The target is a bacterial ferrous iron transporter FeoA-like domain-containing protein.

Target sequence: MYLSDLKVGQKAIVLQASKSLPVKLYEMGCMPGEEITLNYAAPFSGPMCFFVQDTLISMRKELAQLVPITDPNVKSFRND

Starting binder sequence: SAEEVPELAQALLYKLKGKPKAQDIIKSILDQFAKENGDDDFVFGVKAAEAKKETTAELLERLKAATRGSHELAAKTRELEAAMQ

In silico complex, binder last:
């Protein structure tokens, strides 16, 4: 799953990307292991807006498609 | 200056929670700014604490000043002002 798949009110955990992402994402706290939410009920297309570490971050859908996340509809895993 | 547009717009996005029409206009402002500046890796953000330092009226006035140099951005900023009321 990717950030572009997140729906309003859903929460997810950011995962490590396989590609380099803009440094500005990391500077704003969008880092692996952080909880992120999509926080606007916008009826129109345009940049996607997320909350992470008390920061509101806007990015294009094309960038959001590159940021992997946990599935927001799956409960936490039991694993080693 | 025009470089302040994304920071001001992000602060207004934060402060206008619960006003989706206004927020959509702000997202359009960010998209138009990125388009005019050729910024395909468009990433803009604001800390909640920074956004809280100014009122929505102060931020709107700064945004109006910062968008003066673009007819498209200025028009969207006037739409935002109307939607905030």
């Amino acid at each position: 799953m990717y950030l572009s798949d997140l729906k309003v009110g859903q929460k997810a955990i950011v995962l490590q990307a396989s590609k380099s992402l803009p440094v500005k994402l990391y500077e704003m706290g969008c880092m692996p292991g952080e909880e992120i939410t999509l926080n606007y009920a916008a009826p129109f297309s345009g940049p996607m807006c997320f909350f992470v570490q008390d920061t509101l971050i806007s990015m294009r859908k094309e960038l959001a498609q590159l940021v992997p996340i946990t599935d927001p509809n799956v409960k936490s895993f039991r694993n080693d | 200056s025009a470089e302040e547009v994304p920071e001001l717009a992000q602060a207004l996005l934060y402060k206008l929670k619960g006003k989706p029409k206004a927020q959509d206009i702000i997202k359009s402002i960010l998209d138009q700014f990125a388009k005019e500046n050729g910024d395909d890796d468009f990433v803009f953000g604001v800390k909640a604490a920074e956004a809280k330092k100014e009122t929505t009226a102060e931020l709107l006035e700064r945004l109006k000043a910062a968008t003066r140099g673009s007819h498209e951005l200025a028009a969207k900023t006037r739409e935002l002002e109307a939607a905030m009321q």

All structures and outcomes here are computed predictions, and none has been tested by experiment.

## Design 1: F44Y

What happens when F44Y adds a hydroxyl to Phe44, on the binder's strand?

Result: The design is predicted to bind far better, and it becomes the parent sequence. With either ring, the backbone at this position hydrogen-bonds to the backbone of target Ser58. The new contacts lie nearby, where binder Val43 meets target Met28 and binder Ala48 meets target Phe51. Tyrosine may help the strand settle against the target, though no direct contact of the hydroxyl explains the gain.

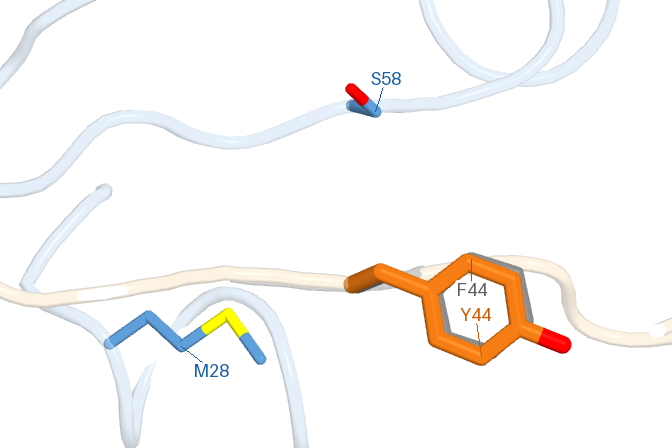
F44Y beside target Met28 and Ser58, with the old side chain in gray, the new one in orange and target residues in blue. Each close-up shows one of several predicted models, with close polar atoms joined by dashes; the text counts only contacts that most of the models share.

## Design 2: G45A

How does the binder's strand respond to the methyl group added by G45A?

Result: The substitution is computed to be unfavorable, so Gly45 stays. Glycine only grazes target Met28, Leu56 and Ile57, whereas alanine presses against Met28 and Ile57. Further along, binder Lys47 loses its hydrogen bond to the backbone of target Gln53. There may be too little room for a side chain here without shifting the strand.

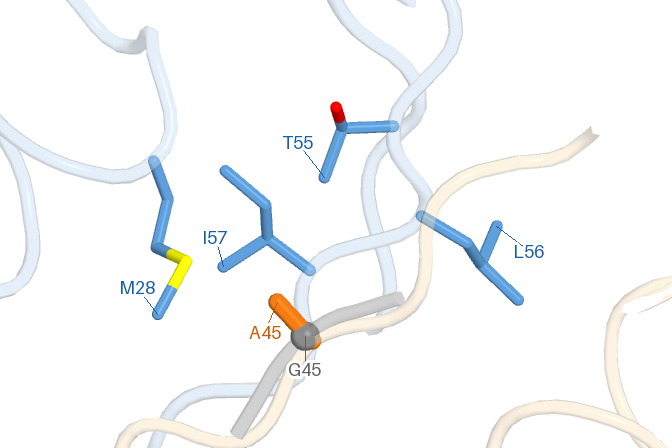
G45A with target Met28, Thr55, Leu56 and Ile57.

## Design 3: F42M

What does F42M do in the binder loop leading into the strand?

Result: It is expected to hurt greatly and is not kept. The ring of Phe42 lies against target Pro47, Ser58, Met59 and Arg60, while methionine reaches only Pro47 and Arg60. The hydrogen bond from binder Lys47 to the backbone of target Gln53 also disappears. In this parent sequence, the narrower coverage may loosen the loop and the adjoining strand.

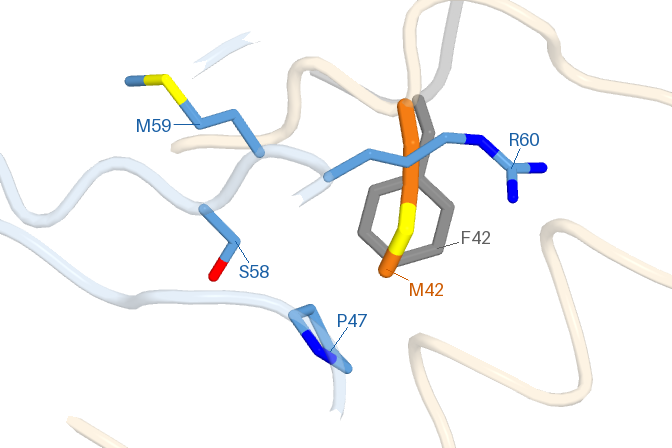
F42M with target Pro47, Ser58, Met59 and Arg60.

## Design 4: K27L

What follows when K27L replaces a charged side chain with a nonpolar one on the binder's second helix?

Result: The design is predicted to bind better, and K27L joins F44Y in the parent sequence. Lysine touches target Pro47 and hydrogen-bonds to its backbone. Leucine gives up that bond but rests against both Pro47 and Tyr40.

The rest of the helix also engages. The backbone of binder Pro20 hydrogen-bonds to target Tyr40, binder Asp24 touches the same tyrosine, and binder Gln23 bonds to target Asn39. A nonpolar side chain probably suits the proline and tyrosine rings and lets the helix sit more snugly.

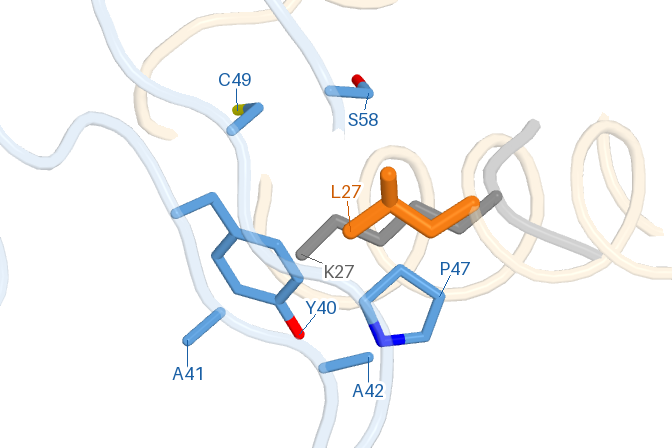
K27L with target residues including Tyr40, Ala42 and Pro47.

## Design 5: D24T

What is the effect of D24T, a turn away on the same binder helix?

Result: This substitution is computed to be favorable, and the parent sequence now carries F44Y/K27L/D24T. Aspartate simply leans on target Tyr40, but threonine hydrogen-bonds to it and touches target Pro43. Threonine offers both a hydroxyl and a methyl group, which plausibly fit this partly polar, partly nonpolar patch better than a carboxylate does.

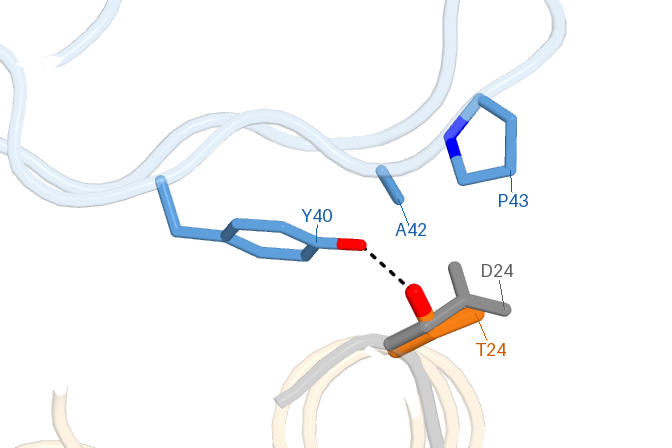
D24T with target Tyr40, Ala42 and Pro43.

## Design 6: Q10V

How does a short, branched side chain fare on the binder's first helix, as in Q10V?

Result: Predicted binding is far worse, and Gln10 is retained. Glutamine hydrogen-bonds to target Ser58 and to the backbone of target Leu56, whereas valine merely touches Leu56. Binder Leu13 loses target Leu56, binder Tyr14 shifts from target Phe51 to Leu56, and binder Gln23 loses its bond to target Asn39. An added backbone hydrogen bond from binder Tyr44 to target Ser58 does not compensate. Valine seems too short to span the gap to Ser58.

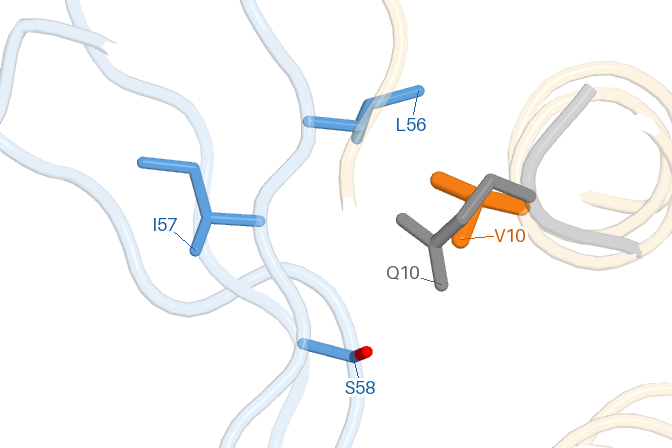
Q10V with target Leu56, Ile57 and Ser58.

## Design 7: K17A

Does it matter if K17A trims the lysine in the loop between the binder's first and second helices?

Result: The substitution is computed to be neutral, and the parent sequence is unchanged. Lysine and alanine alike only brush target Asn39, so the long, charged side chain appears to contribute little to the interface.

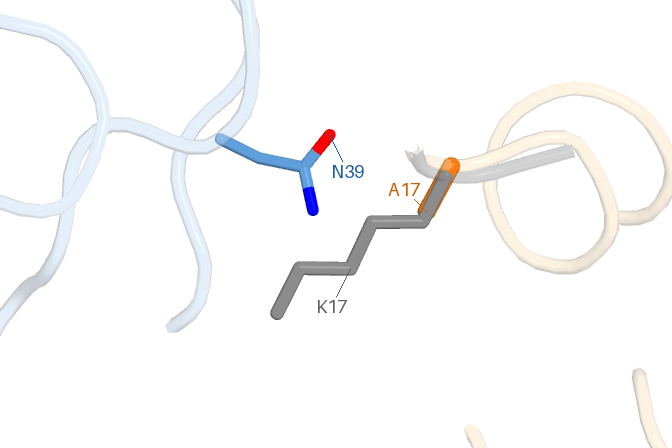
K17A with target Asn39.

## Design 8: P20F

What comes of placing an aromatic ring early in the binder's second helix with P20F?

Result: The design is predicted to bind about as well as the parent sequence, which keeps Pro20. Both residues rest against target Tyr40 and hydrogen-bond to it through their backbone. That bond does not require a particular side chain, and the larger ring finds no additional partner.

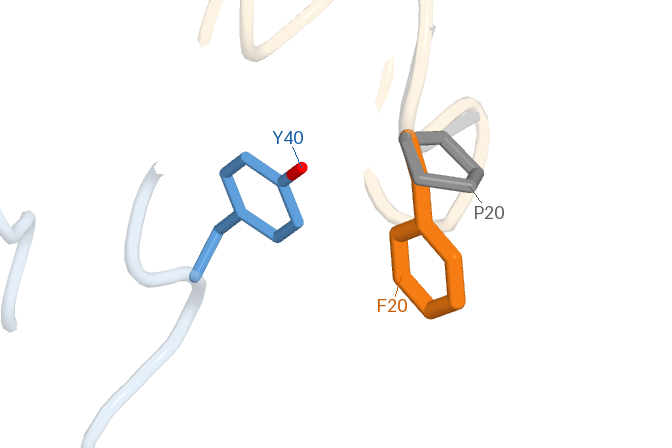
P20F with target Tyr40.

## Design 9: Q10M

What if Q10M gives the binder a nonpolar side chain about as long as glutamine?

Result: It is expected neither to help nor to hurt, and is not adopted. Methionine loses glutamine's hydrogen bonds but lies along target Leu56, Ile57 and Ser58, and binder Tyr44 gains a backbone hydrogen bond to Ser58. Taken with Q10V, this suggests that packing can stand in for the polar contacts, provided the side chain reaches far enough across the target strand.

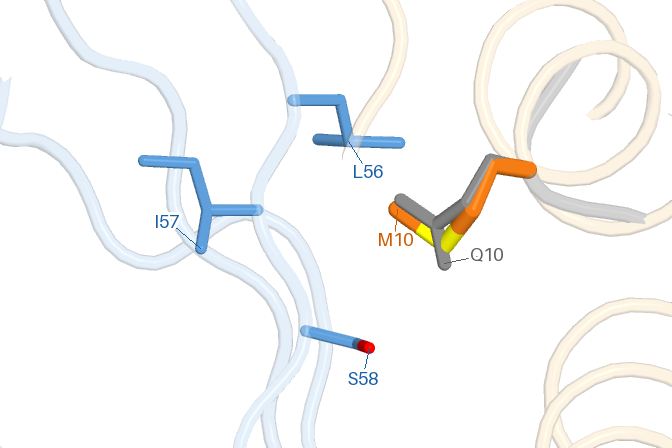
Q10M with target Leu56, Ile57 and Ser58.

## Design 10: F42D

How does the binder loop fare when F42D swaps its ring for a negative charge?

Result: The swap is computed to be unfavorable, so Phe42 remains. Aspartate forms a salt bridge with target Arg60, and binder Asp39 gains another with target Lys24. However, position 42 no longer touches target Pro47, Ser58 or Met59. Charge pairs on a protein surface compete with water, and here they apparently do not repay the loss of a bulky, nonpolar side chain.

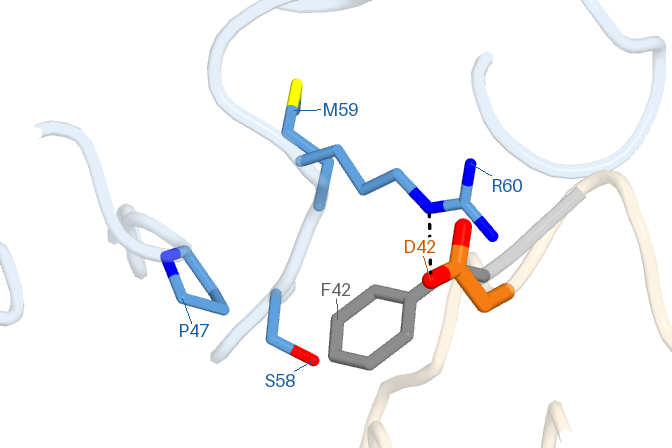
F42D with target Pro47, Ser58, Met59 and Arg60.

## Design 11: V46I

What changes when V46I slightly enlarges a side chain on the binder's strand?

Result: Predicted binding is essentially unchanged, and Val46 stays. Either residue pairs with target Leu56 through backbone hydrogen bonding. Both are nonpolar and branched at the beta carbon, a shape that suits strands, which may be why they are interchangeable here.

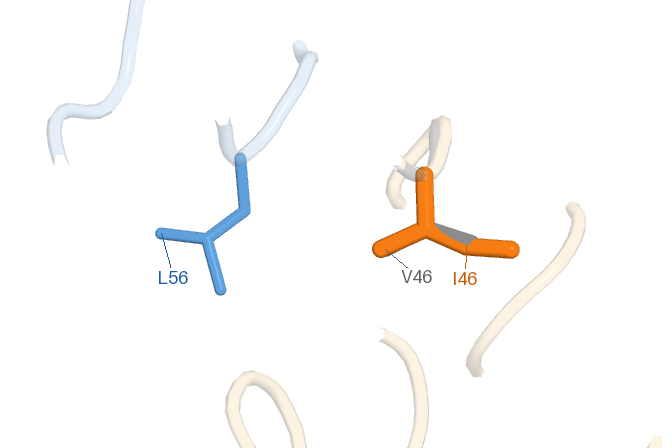
V46I with target Leu56.

## Design 12: V46D

And what if V46D puts an acid at the same binder position?

Result: This design is predicted to bind far worse and is set aside. The backbone bond to target Leu56 survives. Elsewhere, binder Gln23 loses its bond to target Asn39, while the backbone of binder Asp40 gains one to target Arg60. These shifts hardly explain so large a penalty. Aspartate is a poor strand former compared with valine or isoleucine, so it may destabilize the binder's own structure.

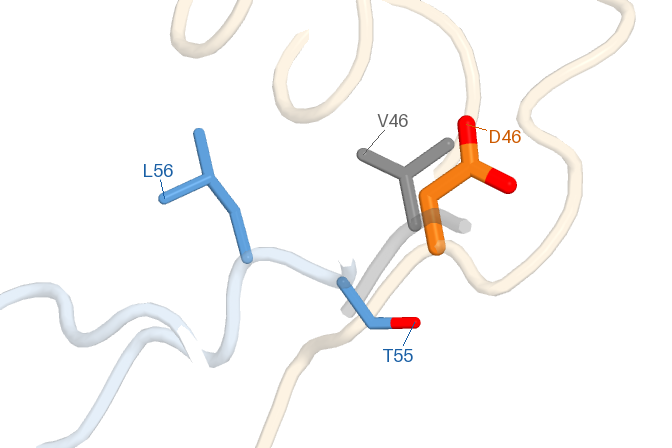
V46D with target Thr55 and Leu56.

## Design 13: A49E

What does the negative charge of A49E do on the binder's third helix?

Result: Its computed effect is negligible, and the parent sequence keeps Ala49. Glutamate, like alanine, makes only glancing contact with target Asp54. Like charges might repel, but at this edge of the interface the side chain can probably turn toward water.

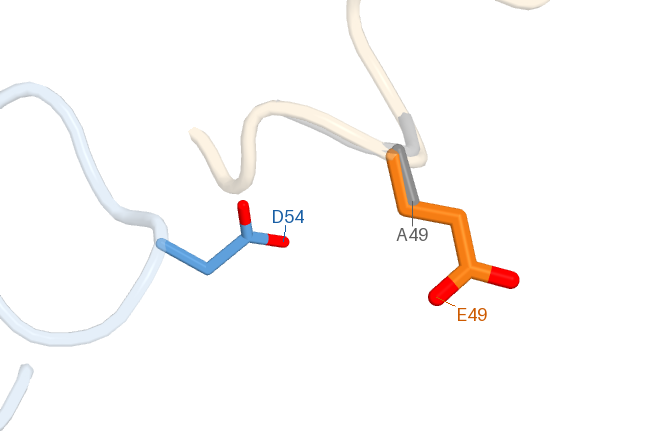
A49E with target Asp54.

## Design 14: Q23Y

How does Q23Y, an exchange of amide for aromatic ring, affect the binder's second helix?

Result: The substitution is expected to hurt and is not carried forward. Tyrosine still touches target Tyr40 but lacks glutamine's hydrogen bond to target Asn39. Binder Leu13 also comes away from target Cys49 and Leu56, and binder Thr24 from target Pro43. The bulky ring may displace its neighbors, at a cost that a new salt bridge between binder Asp39 and target Lys24 does not offset.

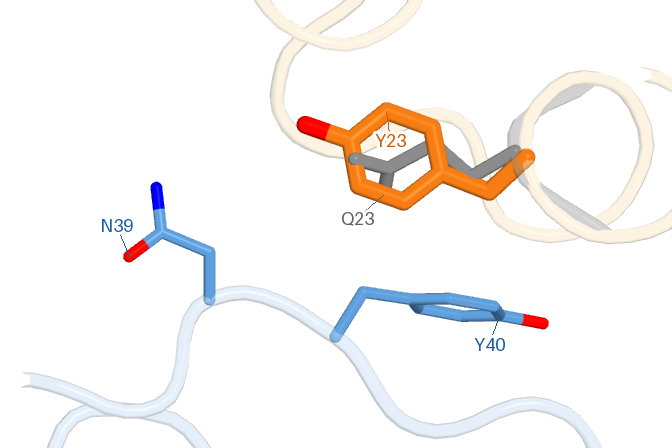
Q23Y with target Asn39 and Tyr40.

## Design 15: F42M

What does F42M do now that the binder also carries K27L/D24T?

Result: This time it is computed to be neutral, and Phe42 is kept. Methionine again holds target Pro47 and Arg60 while losing Ser58 and Met59, and now the backbone of binder Asp40 gains a hydrogen bond to Arg60. The same local loss accompanies a large penalty in Design 3, so it cannot decide the outcome alone. Perhaps the better-anchored second helix makes the loop more forgiving.

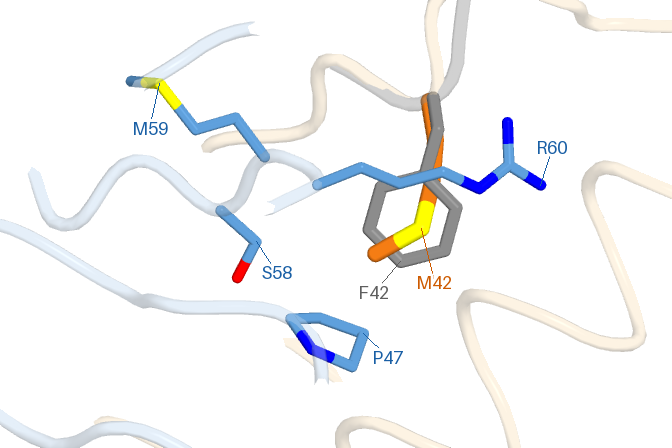
F42M, in the binder carrying K27L/D24T, with target Pro47, Ser58, Met59 and Arg60.

## Design 16: Y14F

What happens when Y14F removes a hydroxyl from the binder's first helix?

Result: The design is predicted to bind much like the parent sequence, so Tyr14 remains. Both side chains sit against target Phe51, which suggests that the aromatic ring supplies the contact and the hydroxyl is dispensable.

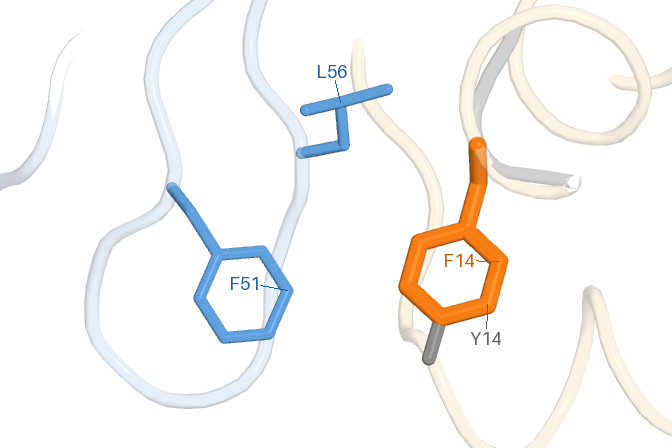
Y14F with target Phe51 and Leu56.

## Design 17: F42Y

How does the binder loop take the hydroxyl added by F42Y?

Result: No appreciable change in binding is expected, and the substitution is not adopted. Tyrosine covers target Pro47, Ser58, Met59 and Arg60 just as phenylalanine does. The shared ring seems to do the work, with the hydroxyl making no new bond to the target.

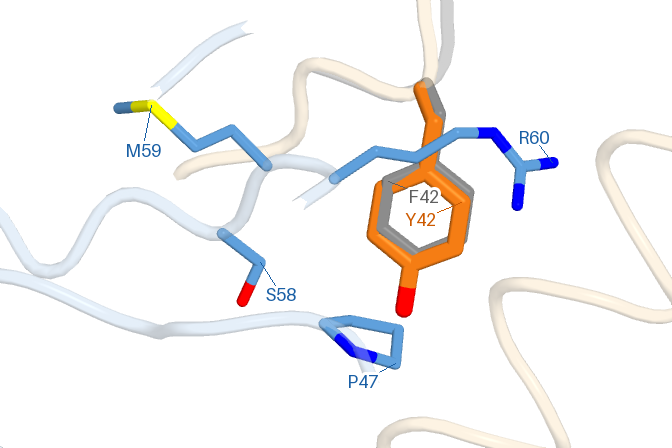
F42Y with target Pro47, Ser58, Met59 and Arg60.

## Design 18: L27K

With Thr24 in place, what follows when L27K restores the binder's starting lysine?

Result: The reversal is computed to be strongly unfavorable, and Leu27 stays. Lysine regains its hydrogen bond to the backbone of target Pro47 and touches target Ala42, but it leaves Tyr40. Binder Pro20 also stops packing against that tyrosine, and binder Gln23 loses its bond to target Asn39. As in Design 4, leucine appears to support contacts along the helix that outweigh the lysine's hydrogen bond.

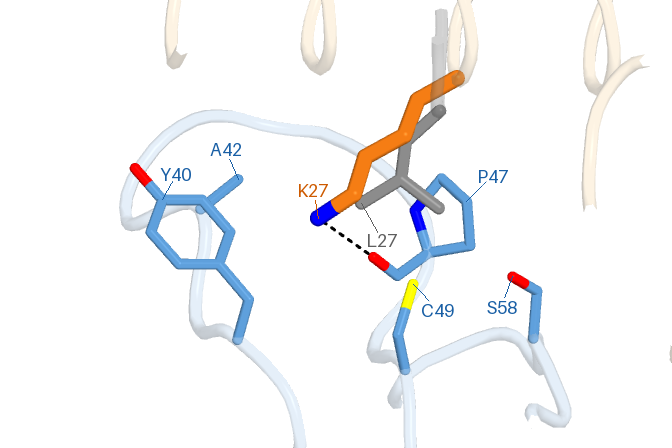
L27K with target residues including Tyr40, Ala42 and Pro47.

## Design 19: L13Y

What is the effect of a larger side chain on the binder's first helix, as in L13Y?

Result: It is expected to hurt badly, so Leu13 is retained. Tyrosine keeps leucine's contacts with target Cys49 and Leu56, reaches Tyr40 and hydrogen-bonds to Asn39. Yet binder Gln23 loses its own bond to Asn39, and binder Tyr14 and Ala48 both leave target Phe51, with Tyr14 moving onto Leu56. The ring probably gains its contacts by crowding out those of its neighbors.

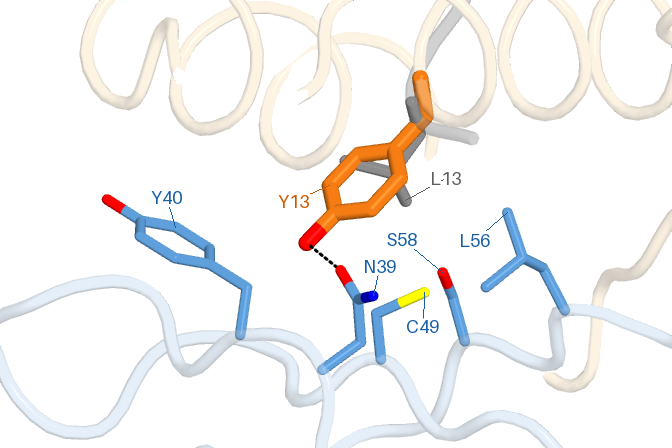
L13Y with target Asn39, Tyr40, Cys49, Leu56 and Ser58.

## Which design comes out ahead?

The best is Design 5, which carries F44Y/K27L/D24T. It is predicted to bind far better than the starting binder, and its interface is modelled with confidence.

Final binder sequence: SAEEVPELAQALLYKLKGKPKAQTIILSILDQFAKENGDDDFVYGVKAAEAKKETTAELLERLKAATRGSHELAAKTRELEAAMQ

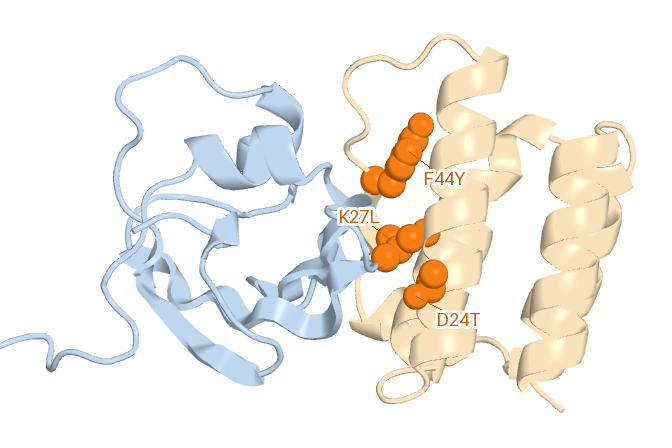
The whole final complex, with the target in pale blue, the binder in pale orange and the side chains of F44Y/K27L/D24T as orange spheres.

## What does this target want from a binder?

The predictions favor backbone pairing of binder positions 44, 46 and 48 with target Ser58, Leu56 and Asp54. Along this stretch they prefer tyrosine to phenylalanine at 44, glycine to alanine at 45, and valine or isoleucine at 46. At binder position 42, an aromatic ring over target Pro47 and Arg60 is the most dependable choice, while methionine is tolerated only in some settings.

On the binder's second helix, they favor nonpolar Leu27 against target Tyr40 and Pro47, with Thr24 and Gln23 hydrogen-bonding to target Tyr40 and Asn39. On the first, they favor a long side chain such as glutamine or methionine at 10 and leucine at 13, and accept either tyrosine or phenylalanine at 14. Binder positions 17, 20 and 49 tolerate the substitutions tried.

The predictions argue against valine at binder position 10, tyrosine at 13 or 23, lysine at 27, and aspartate at 42 or 46. A new hydrogen bond or salt bridge is not expected to help when it costs the packing around it.